The target is a universal stress protein from Planctomycetia.

Target sequence: MISIRRILVPTDFSDCATKAVRYAAELADKFGAELVLLHVVPDTVLALPDAVMPAPVPVTDLEALTEAGKVGLANLVTALGLQPRNPRREVRLGAPEQEIPAAAKDLGADLVCVGTHGRGGLARVFLGSVAEQVVRHAHCPVLTVRPDTH

Starting minibinder: MRSLRFTLYVRDGGRVYELDLSDDDGRATVYRRRDLDDDDLELIAEAAFESVADAFDAIERALDR

Predicted starting complex, target first:
């Protein structure tokens, strides 16, 4: 049956993903589970999220992108007060919809917790393309988290 | 933003189980479907819950049969 010993929480550092990390930490405490934070860096020029304006990055600078991901995860741990949990932090390069299920399997995750944006006023969540592919392909249960907005 | 919504997806025996819950009303509803593309949902259980962690206990019981 459902046995939760390791929770993988992918994040793109958005508000929604950050809330998913917070709730996954609460679940980890409930189950005595390890919390693993994952950031996936695209292996091409970065997409432009609303809060970020990255300079063009040549493919040969993937080490710099990986290091930036590690720093981002460390800052997130601090911002959310997660230092006492000392969550494991992982950075991968590739397409999130492929890398998240692969990481869940490789790391032995028993639950994947993802944030997603829902359409306002709807009773059911709309899965984004990444979350949908994670639900379809993950070897373990997937918890989606979205804000109810007015 | 005052509340969060959660959907837990569990795949078992070629079926997809969904647990939909809302943080602000403490209500959880468990559905069964054949896959993500199937619009036919079968209501399996409905209960009040105080937290996402409590909802996991409920879905585990529903899947335990």
């Amino acid at each position: 049956m459902i046995s939760i010993r390791r929770i993988l929480v992918p994040t793109d550092f958005s508000d929604c993903a950050t809330k998913a990390v917070r709730y996954a930490a609460e679940l980890a405490d409930k189950f005595g589970a390890e919390l693993v934070l994952l950031h996936v860096v695209p292996d091409t020029v970065l997409a432009l999220p609303d809060a970020v304006m990255p300079a063009p990055v040549p493919v040969t600078d993937l080490e710099a992108l990986t290091e930036a991901g590690k720093v981002g995860l460390a800052n997130l741990v601090t911002a959310l007060g997660l230092q006492p949990r000392n969550p494991r932090r992982e950075v991968r390069l590739g397409a999130p919809e492929q890398e998240i299920p692969a990481a869940a399997k490789d790391l032995g995750a028993d639950l994947v917790c993802v944030g997603t944006h829902g359409r306002g006023g709807l009773a059911r969540v709309f899965l984004g393309s990444v979350a949908e592919q994670v639900v379809r392909h993950a070897h373990c249960p997937v918890l989606t988290v979205r804000p109810d907005t007015h | 933003m005052r509340s969060l919504r959660f959907t837990l997806y569990v795949r078992d025996g070629g079926r997809v189980y969904e647990l939909d819950l809302s943080d602000d009303d403490g209500r959880a509803t468990v559905y069964r479907r054949r896959d993500l593309d199937d619009d036919d949902l079968e209501l399996i259980a409905e209960a009040a819950f105080e937290s996402v962690a409590d909802a996991f206990d409920a879905i585990e019981r529903a899947l335990d049969r």

None of these binders has been made or assayed, so every structure and outcome is a prediction.

We begin by changing the binder's Phe6 to Met, Tyr9 to Gly and Asp54 to Leu. Predicted affinity decreases sharply, so the starting sequence remains our working design. The candidate cannot be placed reliably on the target. Phe6 normally rests against target Tyr23, Leu143 and Val145, and Tyr9 against target Leu127, Val135 and Thr144, so removing both rings plausibly loosens the binder's first strand.

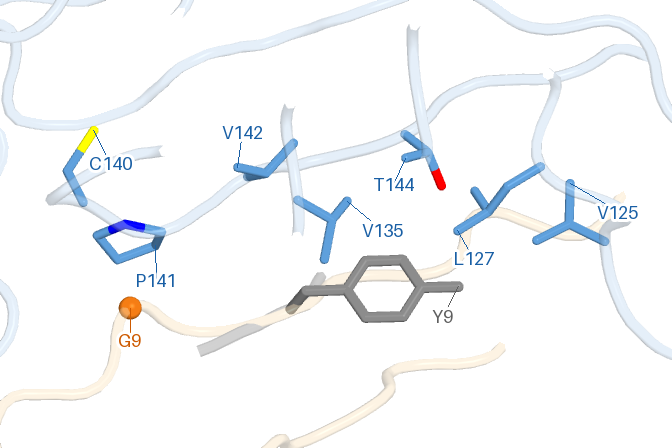
Tyr9 to Gly, overlaid on the earlier pose near target Leu127, Val135 and Thr144, with the old side chain gray, the new orange and target residues blue. Only one of the repeated predictions is pictured each time, with dashes for its possible hydrogen bonds; the text follows the consensus of the predictions, so the two can differ.

Next come Leu4 to Met, Asp24 to Ala and Leu63 to Met. Together they are predicted to strengthen binding, and we keep them. Met4 still touches target Lys19 and Tyr23 but also reaches Arg146 and Pro147, while Ala24 removes a negative charge beside target Asp148. Either could help, even as position 63 lets go of target Ile2.

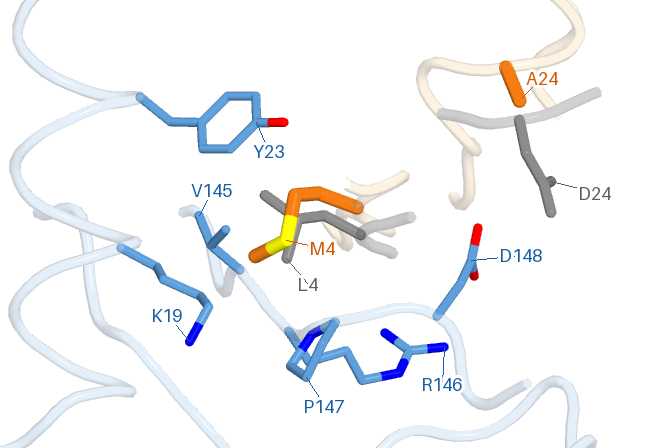
Leu4 to Met and Asp24 to Ala, with target Lys19, Tyr23, Pro147 and Asp148.

Now take Thr7 to Val with Tyr9 to His. Predicted affinity decreases, and the working design stands. The backbone hydrogen bonds survive, but valine has no hydroxyl to bond with target Arg146, and the smaller histidine loses target Leu127 and Thr144. Side chains seem to matter even where the strands stay paired.

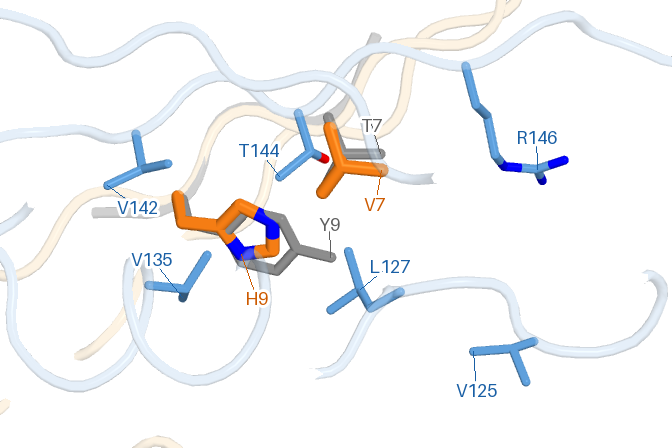
Thr7 to Val and Tyr9 to His, near target Leu127, Val135, Thr144 and Arg146.

What about Leu8 to Gln, Asp20 to Gly and Glu60 to Asp? They are predicted to weaken binding greatly, and we discard them. With no dependable structure, we can only infer why: glutamine puts a polar group against target Leu143, and the shorter aspartate may miss the backbone of target Met1 and Ile2.

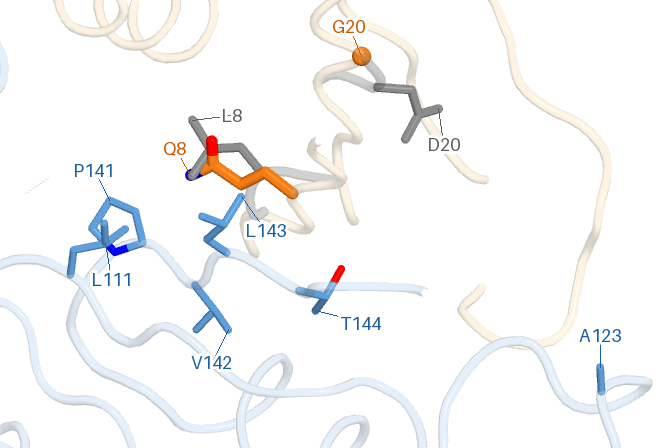
Leu8 to Gln and Asp20 to Gly, with target Ala123 and Leu143.

Another candidate combines Arg5 to Lys, Ser22 to Leu, Ala53 to Leu and Glu60 to Leu. A steep decrease in predicted affinity rules it out, and its placement is uncertain. Leucine cannot supply the side-chain hydrogen bonds that Ser22 makes to target Asp148, or Glu60 to the target's N-terminal backbone. Lysine keeps Arg5's charge, though perhaps not its fit against target Asp148.

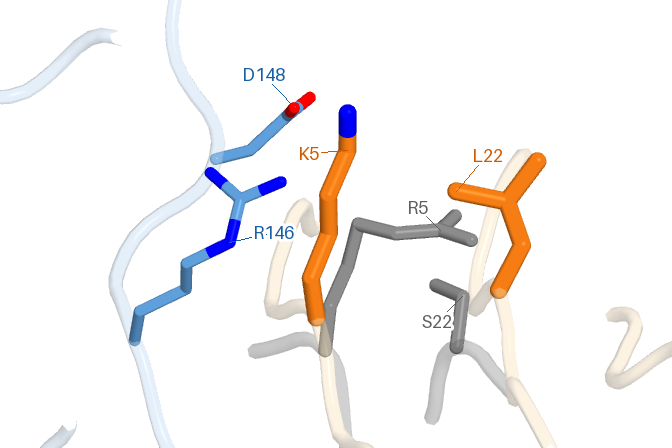
Arg5 to Lys and Ser22 to Leu, beside target Arg146 and Asp148.

We turn to Arg2 to Pro and Glu60 to Tyr. Predicted affinity increases, and both enter the working design. Tyr60 trades hydrogen bonds for packing against target Ile2, and binder Asp57 picks up target Met1. Position 2 has no lasting contact either way, so any contribution from proline may be indirect.

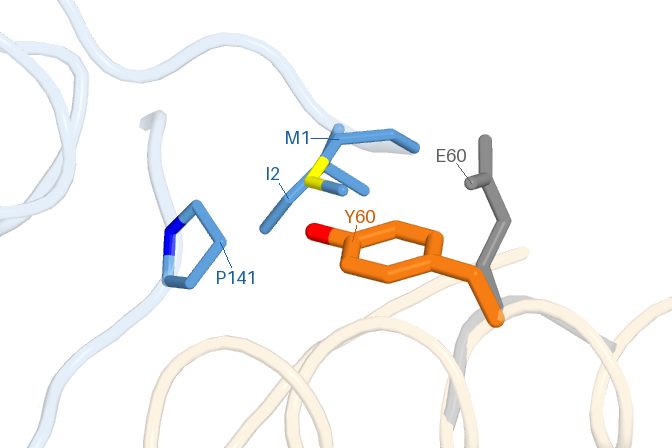
Glu60 to Tyr, with target Met1, Ile2 and Pro141.

Consider Phe6 to Ile, Arg11 to His and Tyr60 to Gln. This set is predicted to weaken binding severely and is dropped. No trustworthy arrangement emerges. In the working design, Arg11 donates hydrogen bonds to the backbone of target Val135, Arg136 and Ala138. Histidine is probably too short for that, although we cannot separate the three mutations here.

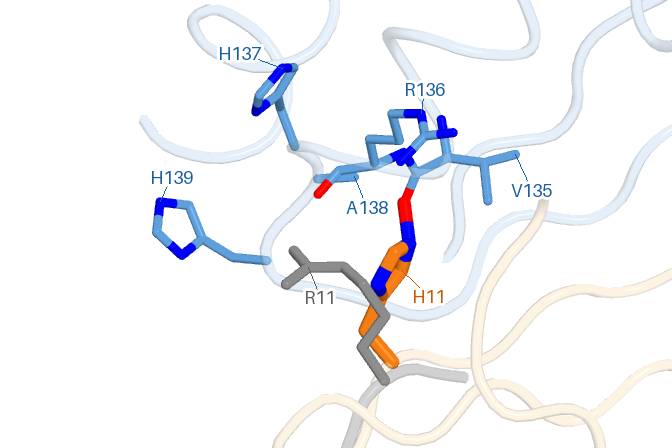
Arg11 to His, near target Val135, Arg136 and Ala138.

With Met4 to Tyr and Tyr9 to His, predicted affinity decreases sharply, so we keep neither. Tyr4 adds target Cys16 and Val145, but His9 again loses target Leu127. Farther away, binder Phe56 leaves target Phe31, and binder Asp57 leaves target Met1. Local gains may come at the cost of how the binder's helix sits.

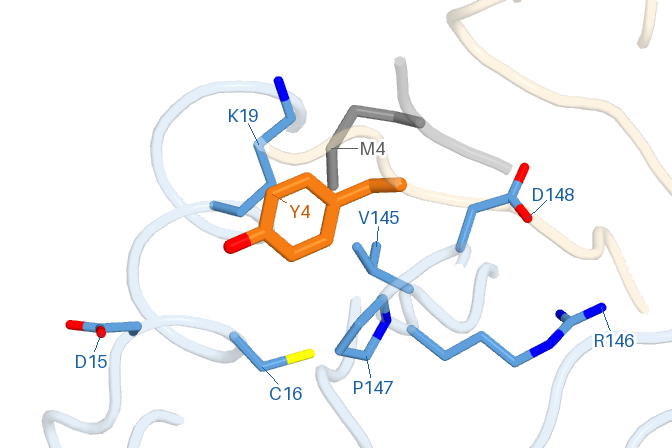
Met4 to Tyr, among target Cys16, Lys19, Val145 and Pro147.

Then we try Phe6 to Ile with Asp12 to His. The pair is predicted to strengthen binding and is carried forward. Branched, hydrophobic Ile6 retains target Tyr23 and Val145 and adds Leu143, while binder Phe56 exchanges target Leu111 for Ile4. His12 makes no consistent contact, so Ile6 is the likelier contributor. Its earlier failure probably owes more to the accompanying mutations.

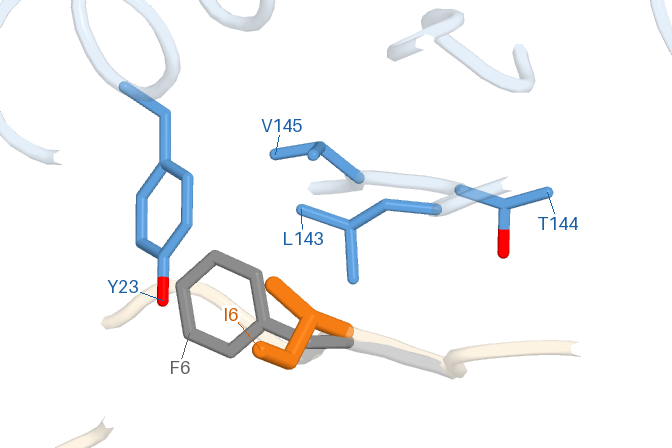
Phe6 to Ile, with target Tyr23, Leu143 and Val145.

In the helix, we change Phe56 to Met and Tyr60 to Glu. The result is a large decrease in predicted affinity, and we set both aside. Phe56 spans a hydrophobic patch of target Ile2, Ile4, Leu27, Phe31 and Leu143, whereas methionine reaches only the isoleucines. Glu60 regains a hydrogen bond to target Met1, which leaves the missing ring as our main suspect.

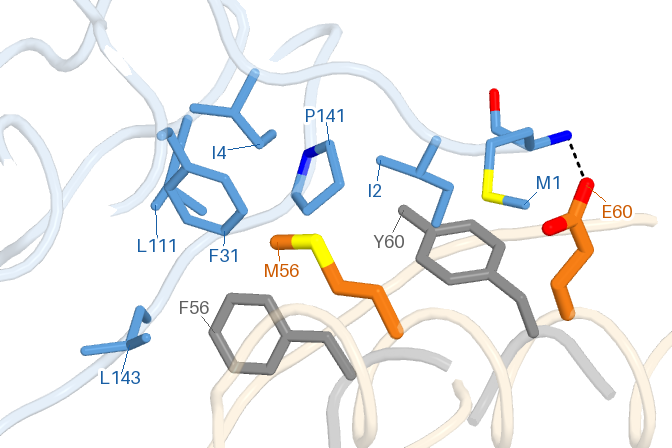
Phe56 to Met and Tyr60 to Glu, near target Met1, Ile2, Ile4 and Phe31.

Next are Ser3 to Leu, Asp23 to Glu and Asp64 to Ala. Predicted affinity increases, giving a new working design. Position 3 keeps its backbone pairing with target Asp148, and binder Glu23 and Ala24 now form backbone hydrogen bonds with that residue too. Ala64 stays clear of the target, so a better seated loop may explain the gain.

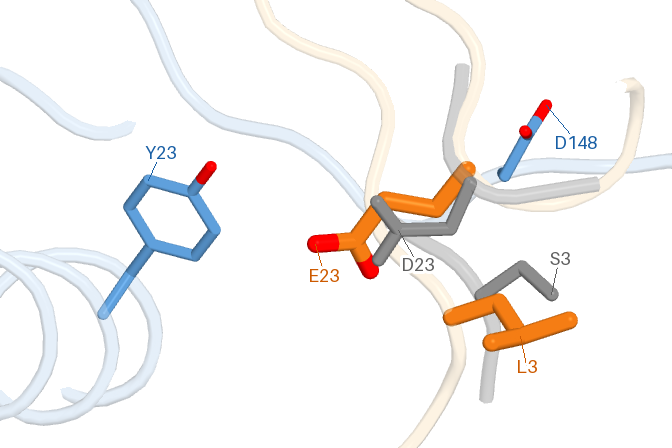
Ser3 to Leu and Asp23 to Glu, with target Tyr23 and Asp148.

Suppose we change Met4 to Glu, Leu8 to Val and Arg11 to Thr. That is predicted to weaken binding, and we move on without them. Charged Glu4 gives up methionine's broad packing, making just a backbone hydrogen bond with target Tyr23. Thr11 loses arginine's bonds to the target backbone. Val8 still meets target Leu143 and looks the mildest change.

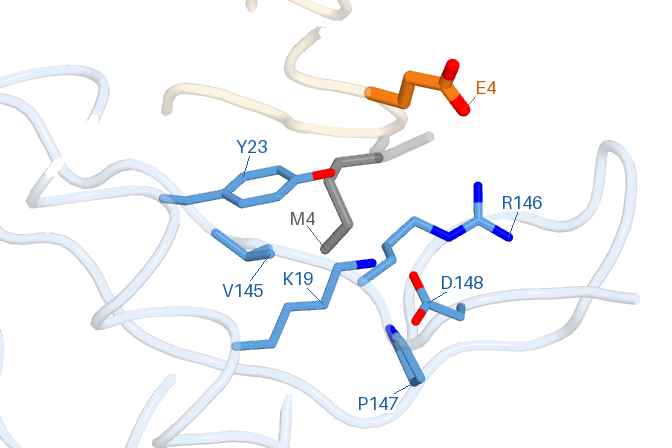
Met4 to Glu, near target Lys19, Tyr23, Val145 and Pro147.

Here we have Leu8 to Gly, Arg33 to Lys and Phe56 to Val. Predicted affinity decreases greatly, and the candidate is rejected. Gly8 only grazes target Leu143, and Val56 falls short of target Ile2 and Ile4. Position 33 no longer holds a positive charge near target Arg124, but that relief apparently cannot offset the lost hydrophobic bulk.

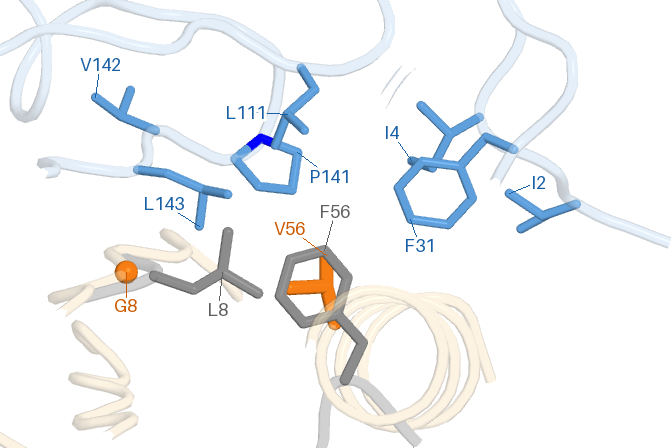
Phe56 to Val and Leu8 to Gly, with target Ile2, Ile4, Phe31 and Leu143.

Now come binder Met1 to Ser, Asp39 to Pro, Phe49 to Tyr and Tyr60 to Glu. These are predicted to strengthen binding, and we adopt all four. Glu60 lies against target Met1 and Ile2 and bonds to the latter's backbone. Binder Thr7 and Glu23 gain hydrogen bonds to target Arg146 and Tyr23, respectively. The other mutated residues scarcely meet the target, though they could act indirectly. Glutamate is evidently acceptable at 60, which reinforces our suspicion of Phe56 to Met.

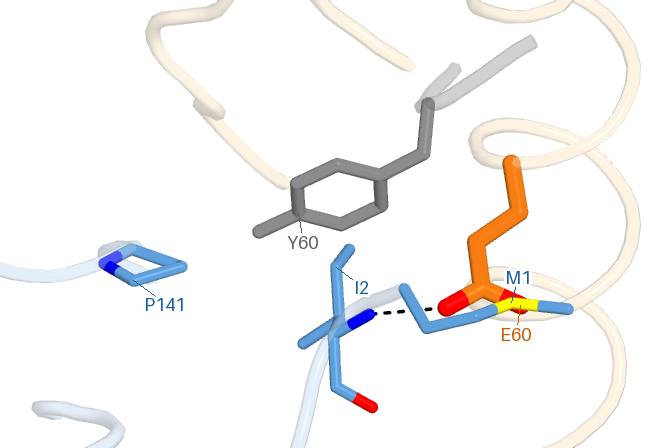
Tyr60 to Glu, beside target Met1, Ile2 and Pro141.

How do Arg5 to Gln, Ile6 to Trp, Thr7 to Phe and Met63 to Ile fare? Predicted affinity decreases steeply, and none is kept. Neutral Gln5 loses the salt bridge to target Asp148, Phe7 loses the hydrogen bond to target Arg146, and Ile63 drops the contact Met63 has regained with target Ile2. The new rings find surfaces to lean on, but seemingly too little to compensate.

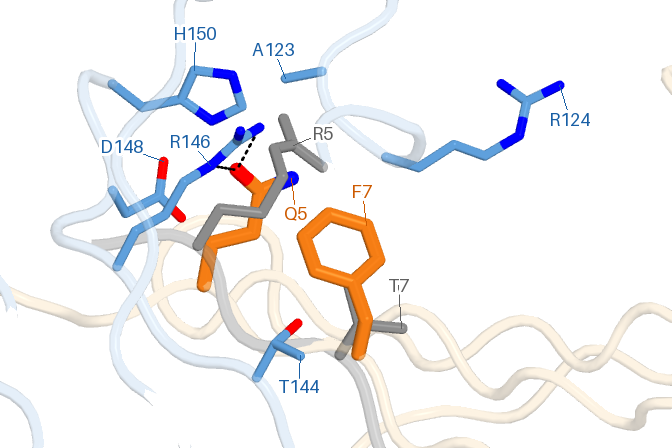
Arg5 to Gln and Thr7 to Phe, with target Arg124, Thr144, Arg146 and Asp148.

Take Pro2 to Trp, Val10 to Leu, Arg11 to Phe and Ala24 to Tyr. They are predicted to weaken binding greatly, leaving the working design unchanged. Trp2 reaches target Pro147, and Leu10 keeps valine's partners. But Phe11 cannot replace arginine's hydrogen bonds, and Tyr24 swaps a bond with target Asp148 for contact with target His150. Again, added rings seem a poor exchange for polar contacts.

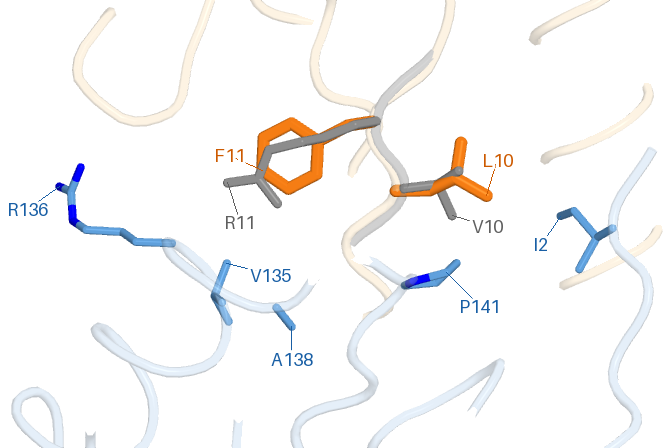
Val10 to Leu and Arg11 to Phe, near target Ile2, Val135, Arg136 and Pro141.

We also try Arg11 to Val, Ser22 to Arg, Asp37 to Leu and Ser51 to Lys. Predicted affinity decreases sharply, so they are dropped. Arg22 forms a salt bridge with target Asp148 while binder Arg5 loses its own, suggesting that the arginines compete. Meanwhile, Val11 loses the target backbone, and Leu37 forfeits the salt bridge to target Arg136.

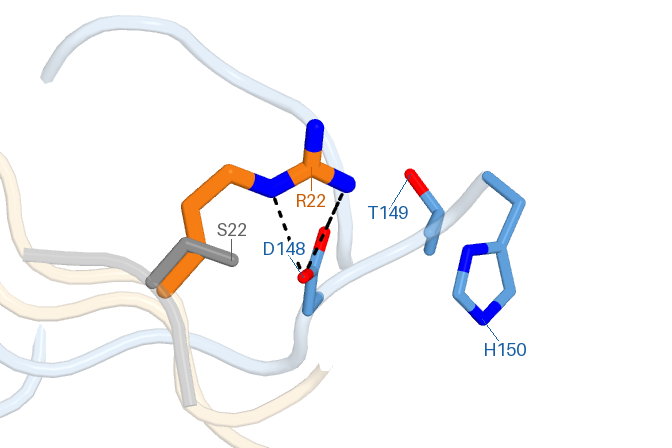
Ser22 to Arg, with target Asp148, Thr149 and His150.

Now consider Arg5 to Asp with Tyr9 to Val. This is predicted to weaken binding severely, and we retain the working design. An acid might seem attractive beside target Arg146, but Asp5 makes no salt bridge there and sacrifices the one with target Asp148. Val9 loses target Thr144, and binder Met4 sheds much of its packing, so either mutation may contribute.

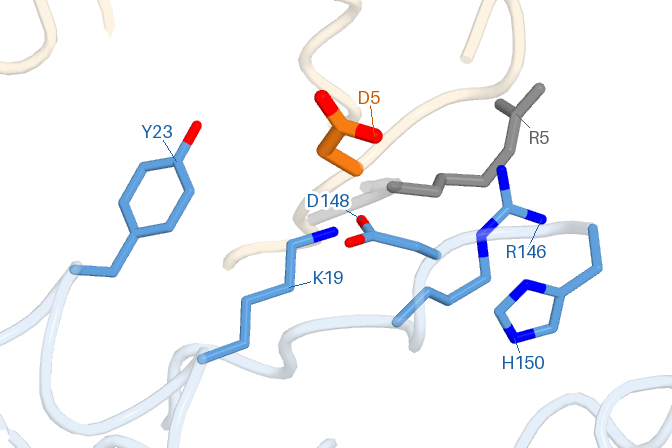
Arg5 to Asp, near target Arg146 and Asp148.

The best design overall is therefore the candidate that brings in Ser1, Pro39, Tyr49 and Glu60, with predicted affinity far above the start. It also carries Pro2, Leu3, Met4, Ile6, His12, Glu23, Ala24, Met63 and Ala64.

Final sequence: SPLMRITLYVRHGGRVYELDLSEADGRATVYRRRDLDDPDLELIAEAAYESVADAFDAIERAMAR

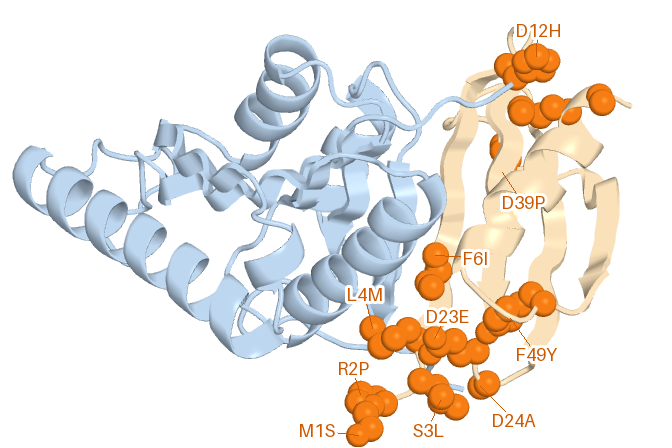
The whole final complex, with the target pale blue, the binder pale orange and side chains that differ from the start as orange spheres.

So what does this target want? The predictions favor a binder strand paired with the target backbone at Val142, Thr144, Arg146 and Asp148. Along that strand, they favor flexible, hydrophobic Met4, aliphatic Ile6 and Leu8 over target Tyr23 and Leu143, and aromatic Tyr9 against target Val135. From the helix, they favor the ring of Phe56 on the patch around target Ile2, Ile4 and Phe31, while position 60 accepts glutamate or tyrosine.

The favored polar partners are binder Arg5 and Ser22 for target Asp148, binder Thr7 for target Arg146, long binder Arg11 for the backbone around target Val135, and acidic binder Asp37 for target Arg136. Because the mutations come in groups, each preference is an inference. Taken together, the predictions argue against shrinking Leu8, Tyr9 or Phe56, placing acids at binder positions 5 or 24, and giving up hydrogen bonds along the strand for extra bulk.